Binder design against a BrxA/BrxB family bacilliredoxin

How can one helix satisfy a surface that mixes positive and negative charges, small hydroxyl groups, exposed backbone and a greasy patch? That is the problem at this site on a BrxA/BrxB family bacilliredoxin from Acidobacteriota. The binder, a 68-residue minibinder, meets it with its second helix.

Target sequence: MSNYPENMVTPMRQELVQAGFMELMNSQQVEQALNQKGLTLLVVNSVCGCAAAGARPGVLHALKEGLKFDHLATVFAGMEKEATSKAREYFEGVSPTSPQAAILENGQLKFLMQRPDFLGRSPEEIASTLKKAYQDLARG

Starting binder: HNMSKKQKKKALEFIEEYTKEFFKELKKAEKEAKNAKSKKEKRLVETDFDATFLKLEFNVMMAILKNQ

Every structure and every change in binding here comes from a model's assessment of the interface, and none is measured. Each variant is made from, and compared with, the working design, meaning the best so far.

1. What does L54->V, in the binder's second helix, do? Prediction: Affinity rises sharply, and the edit is kept. Leucine rests against target S46, C48 and S98, whereas valine only grazes these and Y4, V47 and R115. Binder K55 gains contact with target Y4, while binder A51 leaves target K81. The shorter side chain may let the helix settle better against the target's loops.

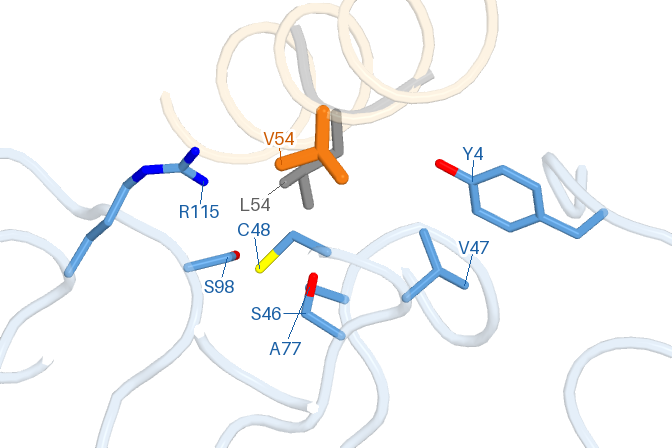
L54->V beside target S46, C48 and S98, with the old side chain gray, the new one orange and target residues blue. In every panel, a dashed line is a polar contact in that particular model; some don't hold up in repeat predictions, and the text doesn't count them.

2. How do R43->Y and F53->A fare together? Prediction: They greatly impair binding and are dropped. Binder R43 hydrogen-bonds to the backbone of target R88, F91 and V94, and binder F53 leans on target R115. Tyrosine is unlikely to reproduce that network, and alanine has little reach. The model cannot place this variant reliably, and neither edit can be singled out.

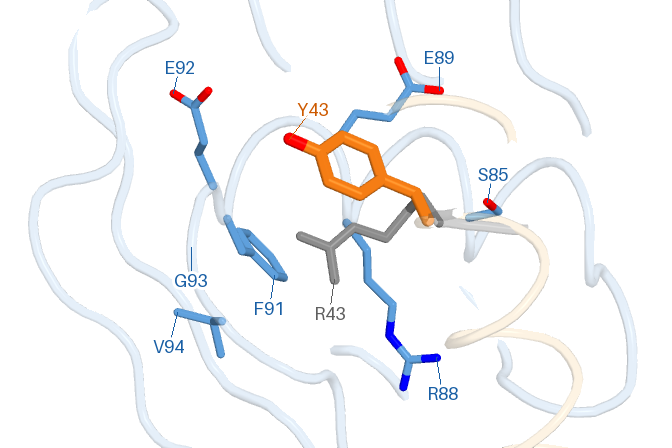
R43->Y in an overlay near target S85, R88, F91 and V94.

3. What follows from D48->N with F53->H? Prediction: Affinity hardly moves, so the working design stands. Binder D48, salt-bridged to target K81 at the start, now only brushes it, as does asparagine. Histidine gives up the phenylalanine's contact with target R115, while binder D50 adds packing on target S98. Neither replaced side chain seems essential here.

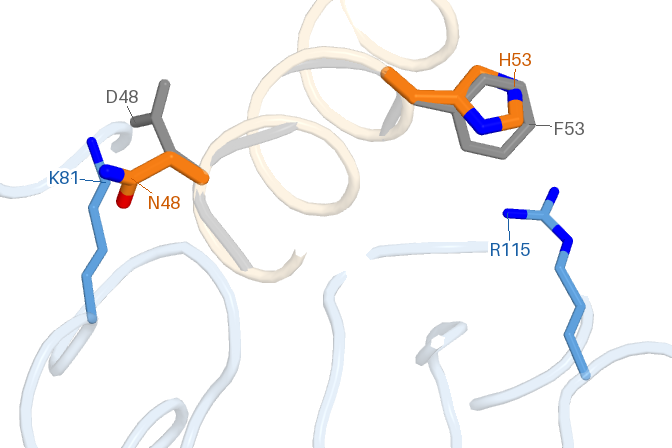
F53->H and D48->N with target K81 and R115.

4. What happens with E57->A and F58->P? Prediction: The complex is strongly destabilized, and both edits are discarded. Binder E57 forms a salt bridge with target R115, and binder F58 covers target Y4, M8 and V47. No dependable pose emerges. Losing the charge, losing the ring or distorting the helix with proline could each contribute.

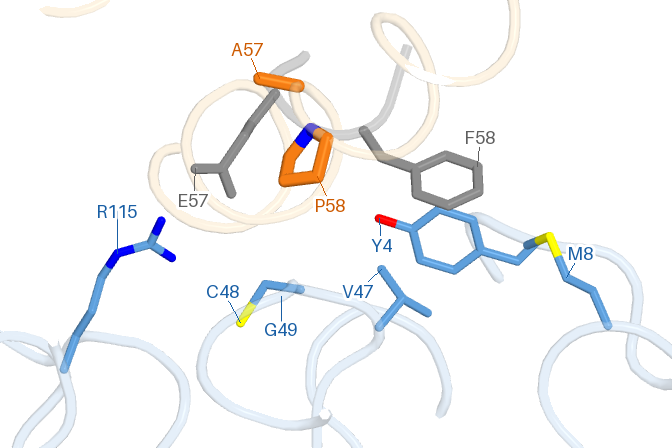
F58->P and E57->A superimposed near target Y4, M8, V47 and R115.

5. And E57->P alone? Prediction: Affinity falls steeply, and the edit is set aside. Proline cannot pair with target R115, and it lacks the backbone NH that a helix needs for regular hydrogen bonding. With the binder's position uncertain, the lost salt bridge and the strained helix cannot be told apart.

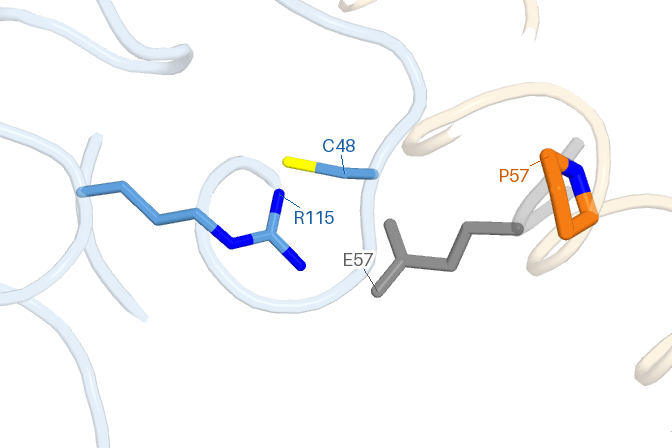
E57->P overlaid beside target C48 and R115.

6. How does the trio R43->S, L44->M and D48->E perform? Prediction: It improves binding, and all three edits carry forward. Serine trades arginine's long reach for hydrogen bonds to the side chain and backbone of target S85. Methionine keeps leucine's contacts with S85. Glutamate, longer than aspartate, restores the salt bridge to target K81. Binder K39 also gains target E89 and E92, while binder A51 loses its backbone hydrogen bond to target N3. Better polar pairing plausibly helps, though no edit earns sole credit.

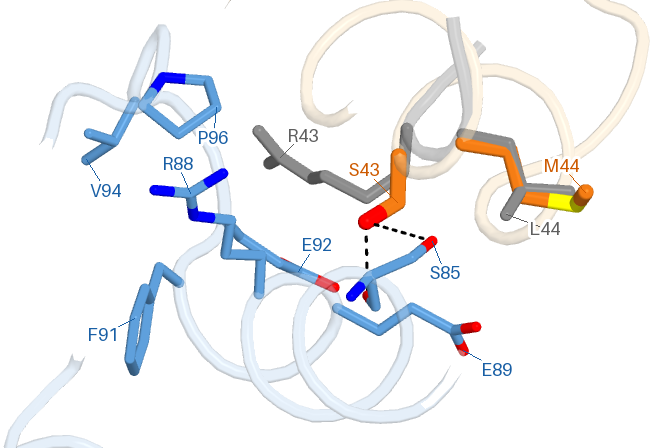
R43->S and L44->M near target S85, R88 and E89.

7. Does E17->K, in the binder's first helix, matter? Prediction: Binding is essentially unchanged, and E17 stays. Neither side chain holds a steady contact with the target, which probably explains why the charge can be reversed.

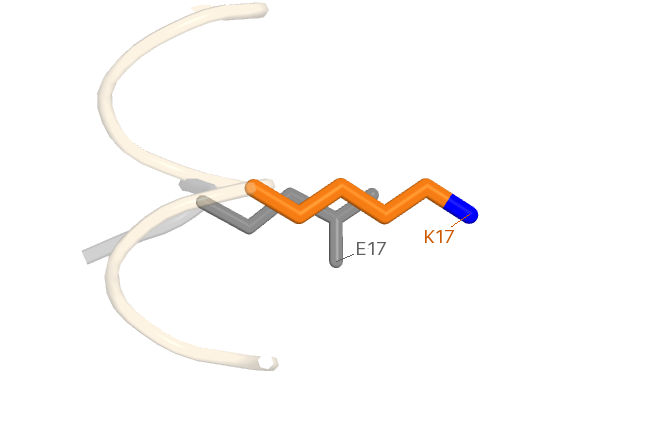
E17->K, with no target residue close enough to draw.

8. What comes of M44->L with K55->I? Prediction: The pair severely destabilizes the complex and is not kept. Binder M44 sits on target S85, and binder K55 lies against target N3 and Y4. The variant has no trustworthy pose. Leucine already occupies position 44 in earlier designs, so suspicion falls on the stiff, branched isoleucine, which may suit that polar loop less than flexible lysine does.

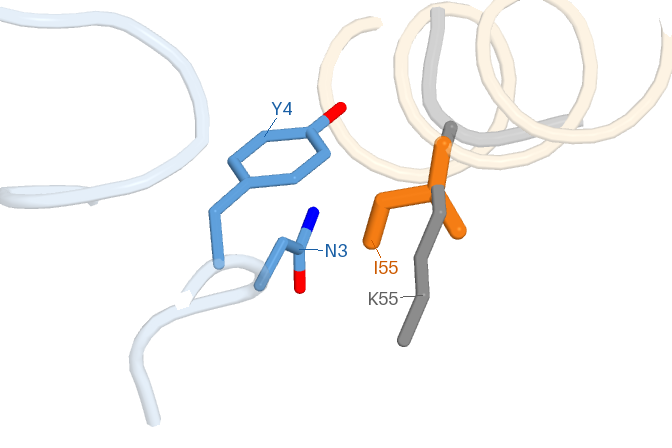
K55->I in an overlay with target N3 and Y4.

9. What about S43->N? Prediction: Affinity holds about level, and serine remains. Asparagine makes the same hydrogen bonds to target S85. Nearby, binder K39 loses target E89 and E92, and binder M44 gives up its backbone bond to S85 but meets target K81. Binder A51 and K55 gain backbone bonds to target N3 and Y4, respectively. These shifts appear to cancel.

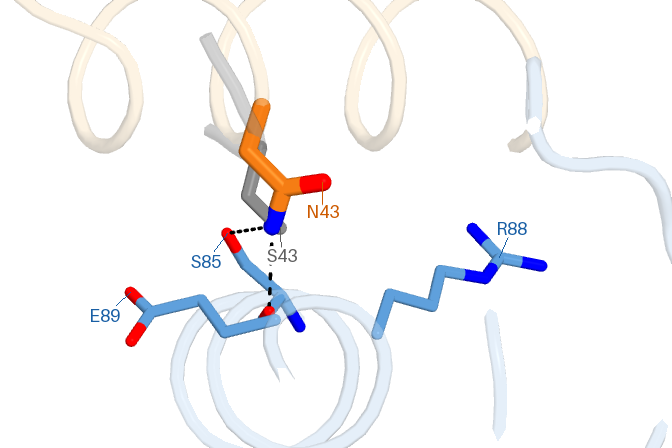
S43->N beside target S85, R88 and E89.

10. What is the effect of D50->E, K55->A and F58->I? Prediction: Binding is badly impaired, and the working design stays. Binder D50 pairs with target R88, rests on T97 and hydrogen-bonds to the side chain and backbone of S98. Glutamate keeps the charge but may overshoot these partners. The other edits shrink the side chains facing target N3, Y4, M8 and V47. No convincing complex is modelled, and the cause remains unresolved.

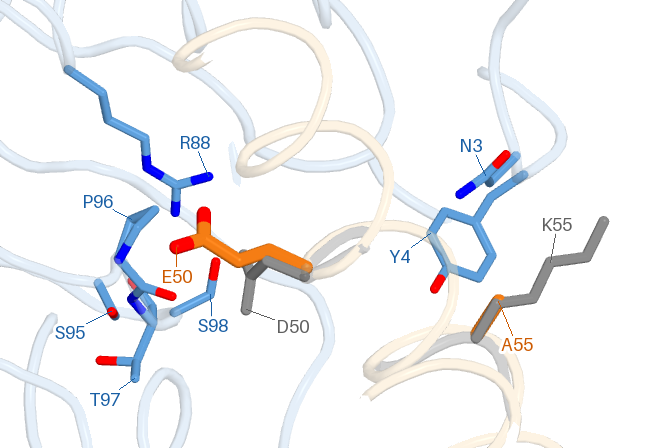
D50->E and K55->A superimposed near target N3, Y4, R88 and S98.

11. How does the binder respond to F53->M, K55->E and F58->R? Prediction: A large fall in affinity rules out the set. Methionine replaces the ring beside target R115, glutamate reverses the charge next to target N3 and Y4, and arginine brings a charge to the greasy target M8 and V47. That last mismatch is a plausible cause, but the edits are entangled and the pose is uncertain.

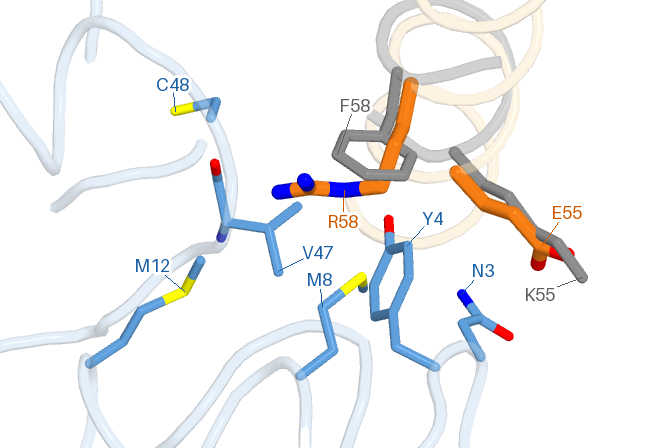
F58->R and K55->E overlaid near target N3, Y4, M8 and V47.

12. What do K10->E, T47->E and N59->L bring? Prediction: They destabilize the complex markedly, and none is retained. Binder K10 and N59 have no lasting target contacts, whereas binder T47 nestles against target T84 and S85 and hydrogen-bonds to R88. A longer, charged side chain may not fit there, although no reliable structure confirms this.

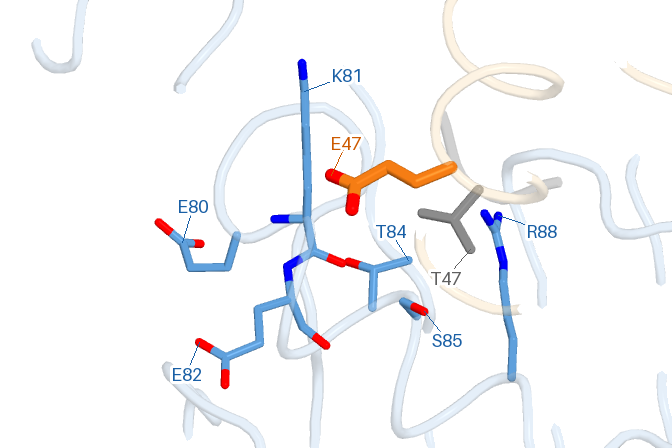
T47->E in an overlay with target T84, S85 and R88.

13. How do F14->E and E30->Q, both in the first helix, turn out? Prediction: Affinity rises, and both join the working design. Neither position steadily touches the target before or after, so the contacts do not explain the gain. An indirect effect through the binder's own structure is possible.

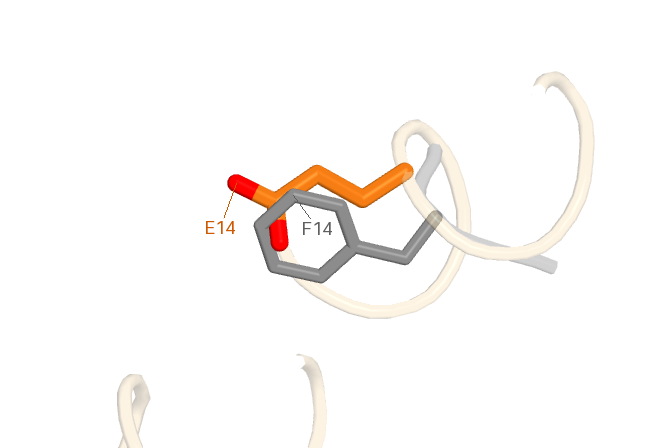
F14->E with the two binders superimposed and no target residue near enough to draw.

14. What does S43->K do? Prediction: It greatly impairs binding, so serine stays. The model finds no clear placement once the serine's hydrogen bonds to target S85 are removed. Length alone is a poor explanation, since arginine is accommodated earlier. Lysine may reproduce neither the close bonds of serine and asparagine nor arginine's network with the target backbone.

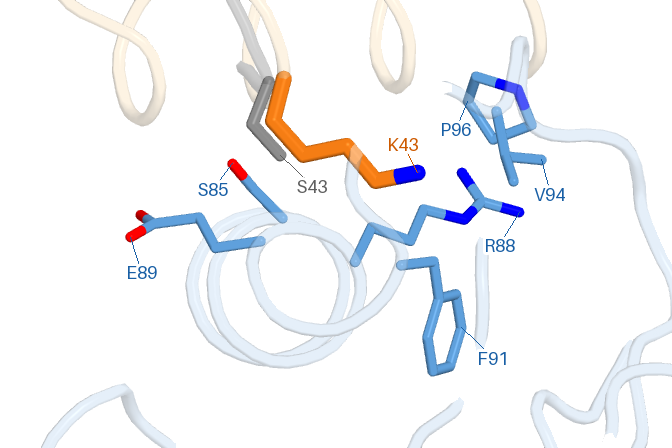
S43->K overlaid near target S85, R88 and E89.

15. Where do K40->N and D50->N lead? Prediction: Affinity drops steeply, and both edits are left behind. Binder K40 only skims target S85 and E89. Asparagine at 50 keeps roughly the aspartate's shape but cannot form its salt bridge with target R88. That makes it the likelier cause, though it is not tested alone and the pose is unresolved.

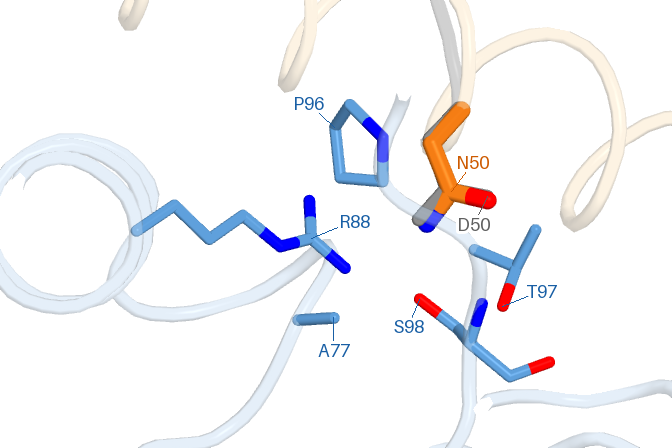
D50->N superimposed beside target R88, T97 and S98.

16. What about M44->E with T47->E? Prediction: The complex is heavily destabilized, and the pair is rejected. Uncharged binder side chains resting around target T84 and S85 become acids, close to target E82. Repulsion, or the cost of stripping water from the charges, could explain why no credible pose appears. Both variants containing E47 fare badly, but each has other edits.

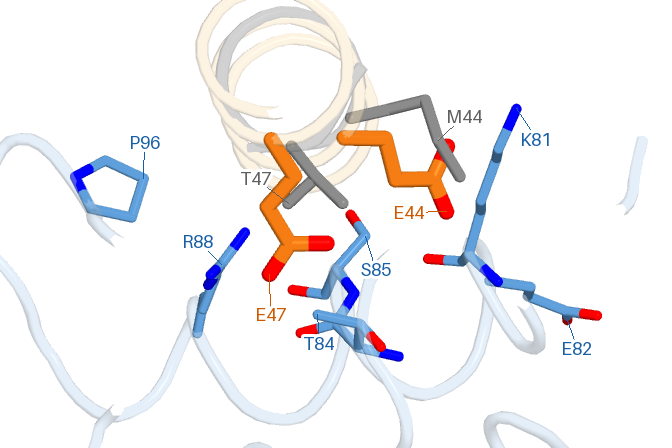
T47->E and M44->E overlaid near target E82, T84 and S85.

17. How do S43->Q and M44->S fare? Prediction: Binding suffers greatly, and neither edit is adopted. Both binder positions hold target S85. Glutamine may be too long for the close hydrogen bonds, and serine offers much less packing surface than methionine. The model cannot settle on an arrangement, and either edit could be responsible.

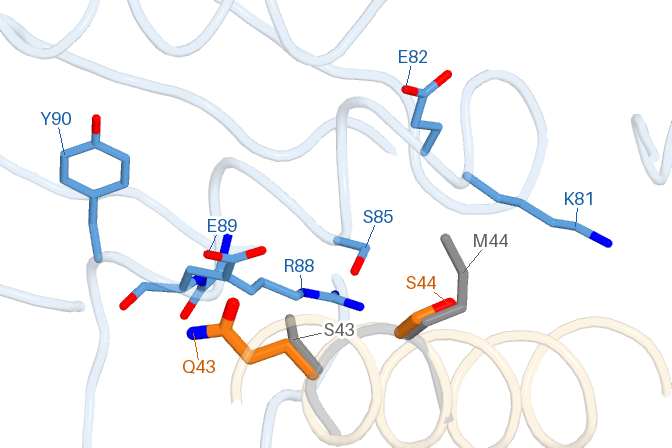
S43->Q and M44->S in an overlay with target E82, S85 and E89.

18. What does F58->Y change? Prediction: Affinity stays much the same, and phenylalanine remains. Tyrosine covers target Y4, M8 and V47 just as phenylalanine does, although binder K39 loses its packing on target E92. The shared ring seems to do the work, with no evident benefit from the hydroxyl.

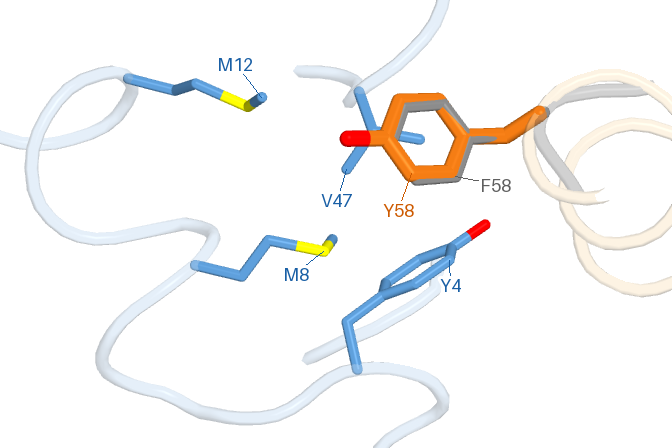
F58->Y against target Y4, M8 and V47.

19. What happens with M44->L by itself? Prediction: The complex is about as stable as before, and methionine stays. Leucine preserves both the packing and the backbone hydrogen bond with target S85. This points to K55->I as the main liability in variant 8, and suggests that L44->M adds little in variant 6.

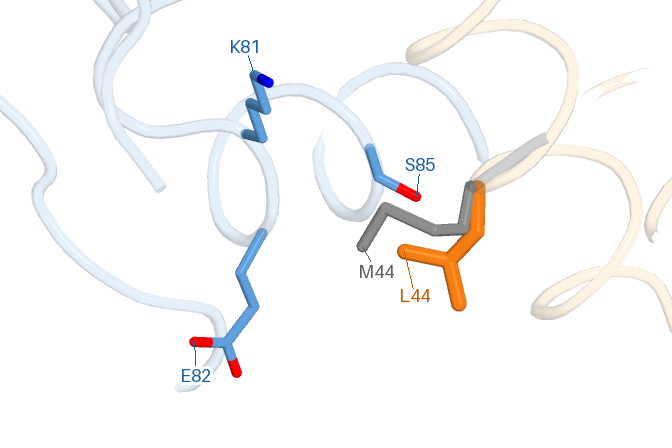
M44->L near target K81, E82 and S85.

The best design overall is variant 13, which carries F14->E, E30->Q, R43->S, L44->M, D48->E and L54->V. Its interface is confidently modelled, and it is predicted to bind far better than the starting binder.

Final binder: HNMSKKQKKKALEEIEEYTKEFFKELKKAQKEAKNAKSKKEKSMVETEFDATFVKLEFNVMMAILKNQ

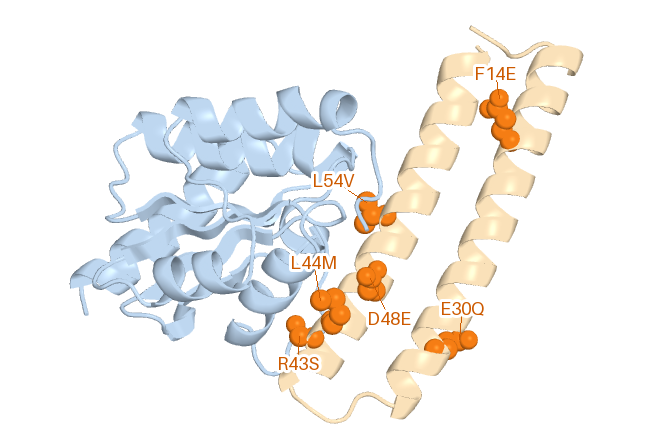
The whole final complex, with the target pale blue, the binder pale orange and side chains that differ from the start as orange spheres.

So what does this target want? The predictions favor an intact helix with well-placed charges: binder D50 at target R88 and S98, binder E48 at target K81, binder E57 at target R115, and binder K39 at target E92. Around target S85, they favor serine or asparagine at binder position 43, methionine or leucine at 44, and threonine at 47. Farther along, they favor valine over leucine at 54, the clearest single-edit gain, lysine at 55 beside target N3 and Y4, and an aromatic ring at 58 over target Y4, M8 and V47. The first-helix pair E14 and Q30 is also favored, for reasons the contacts do not reveal.

The predictions argue most directly against lysine at 43 and proline at 57. On the weaker evidence of combined edits, they also discourage acids at 44 and 47, replacing D50 or K55, and removing the ring at 58.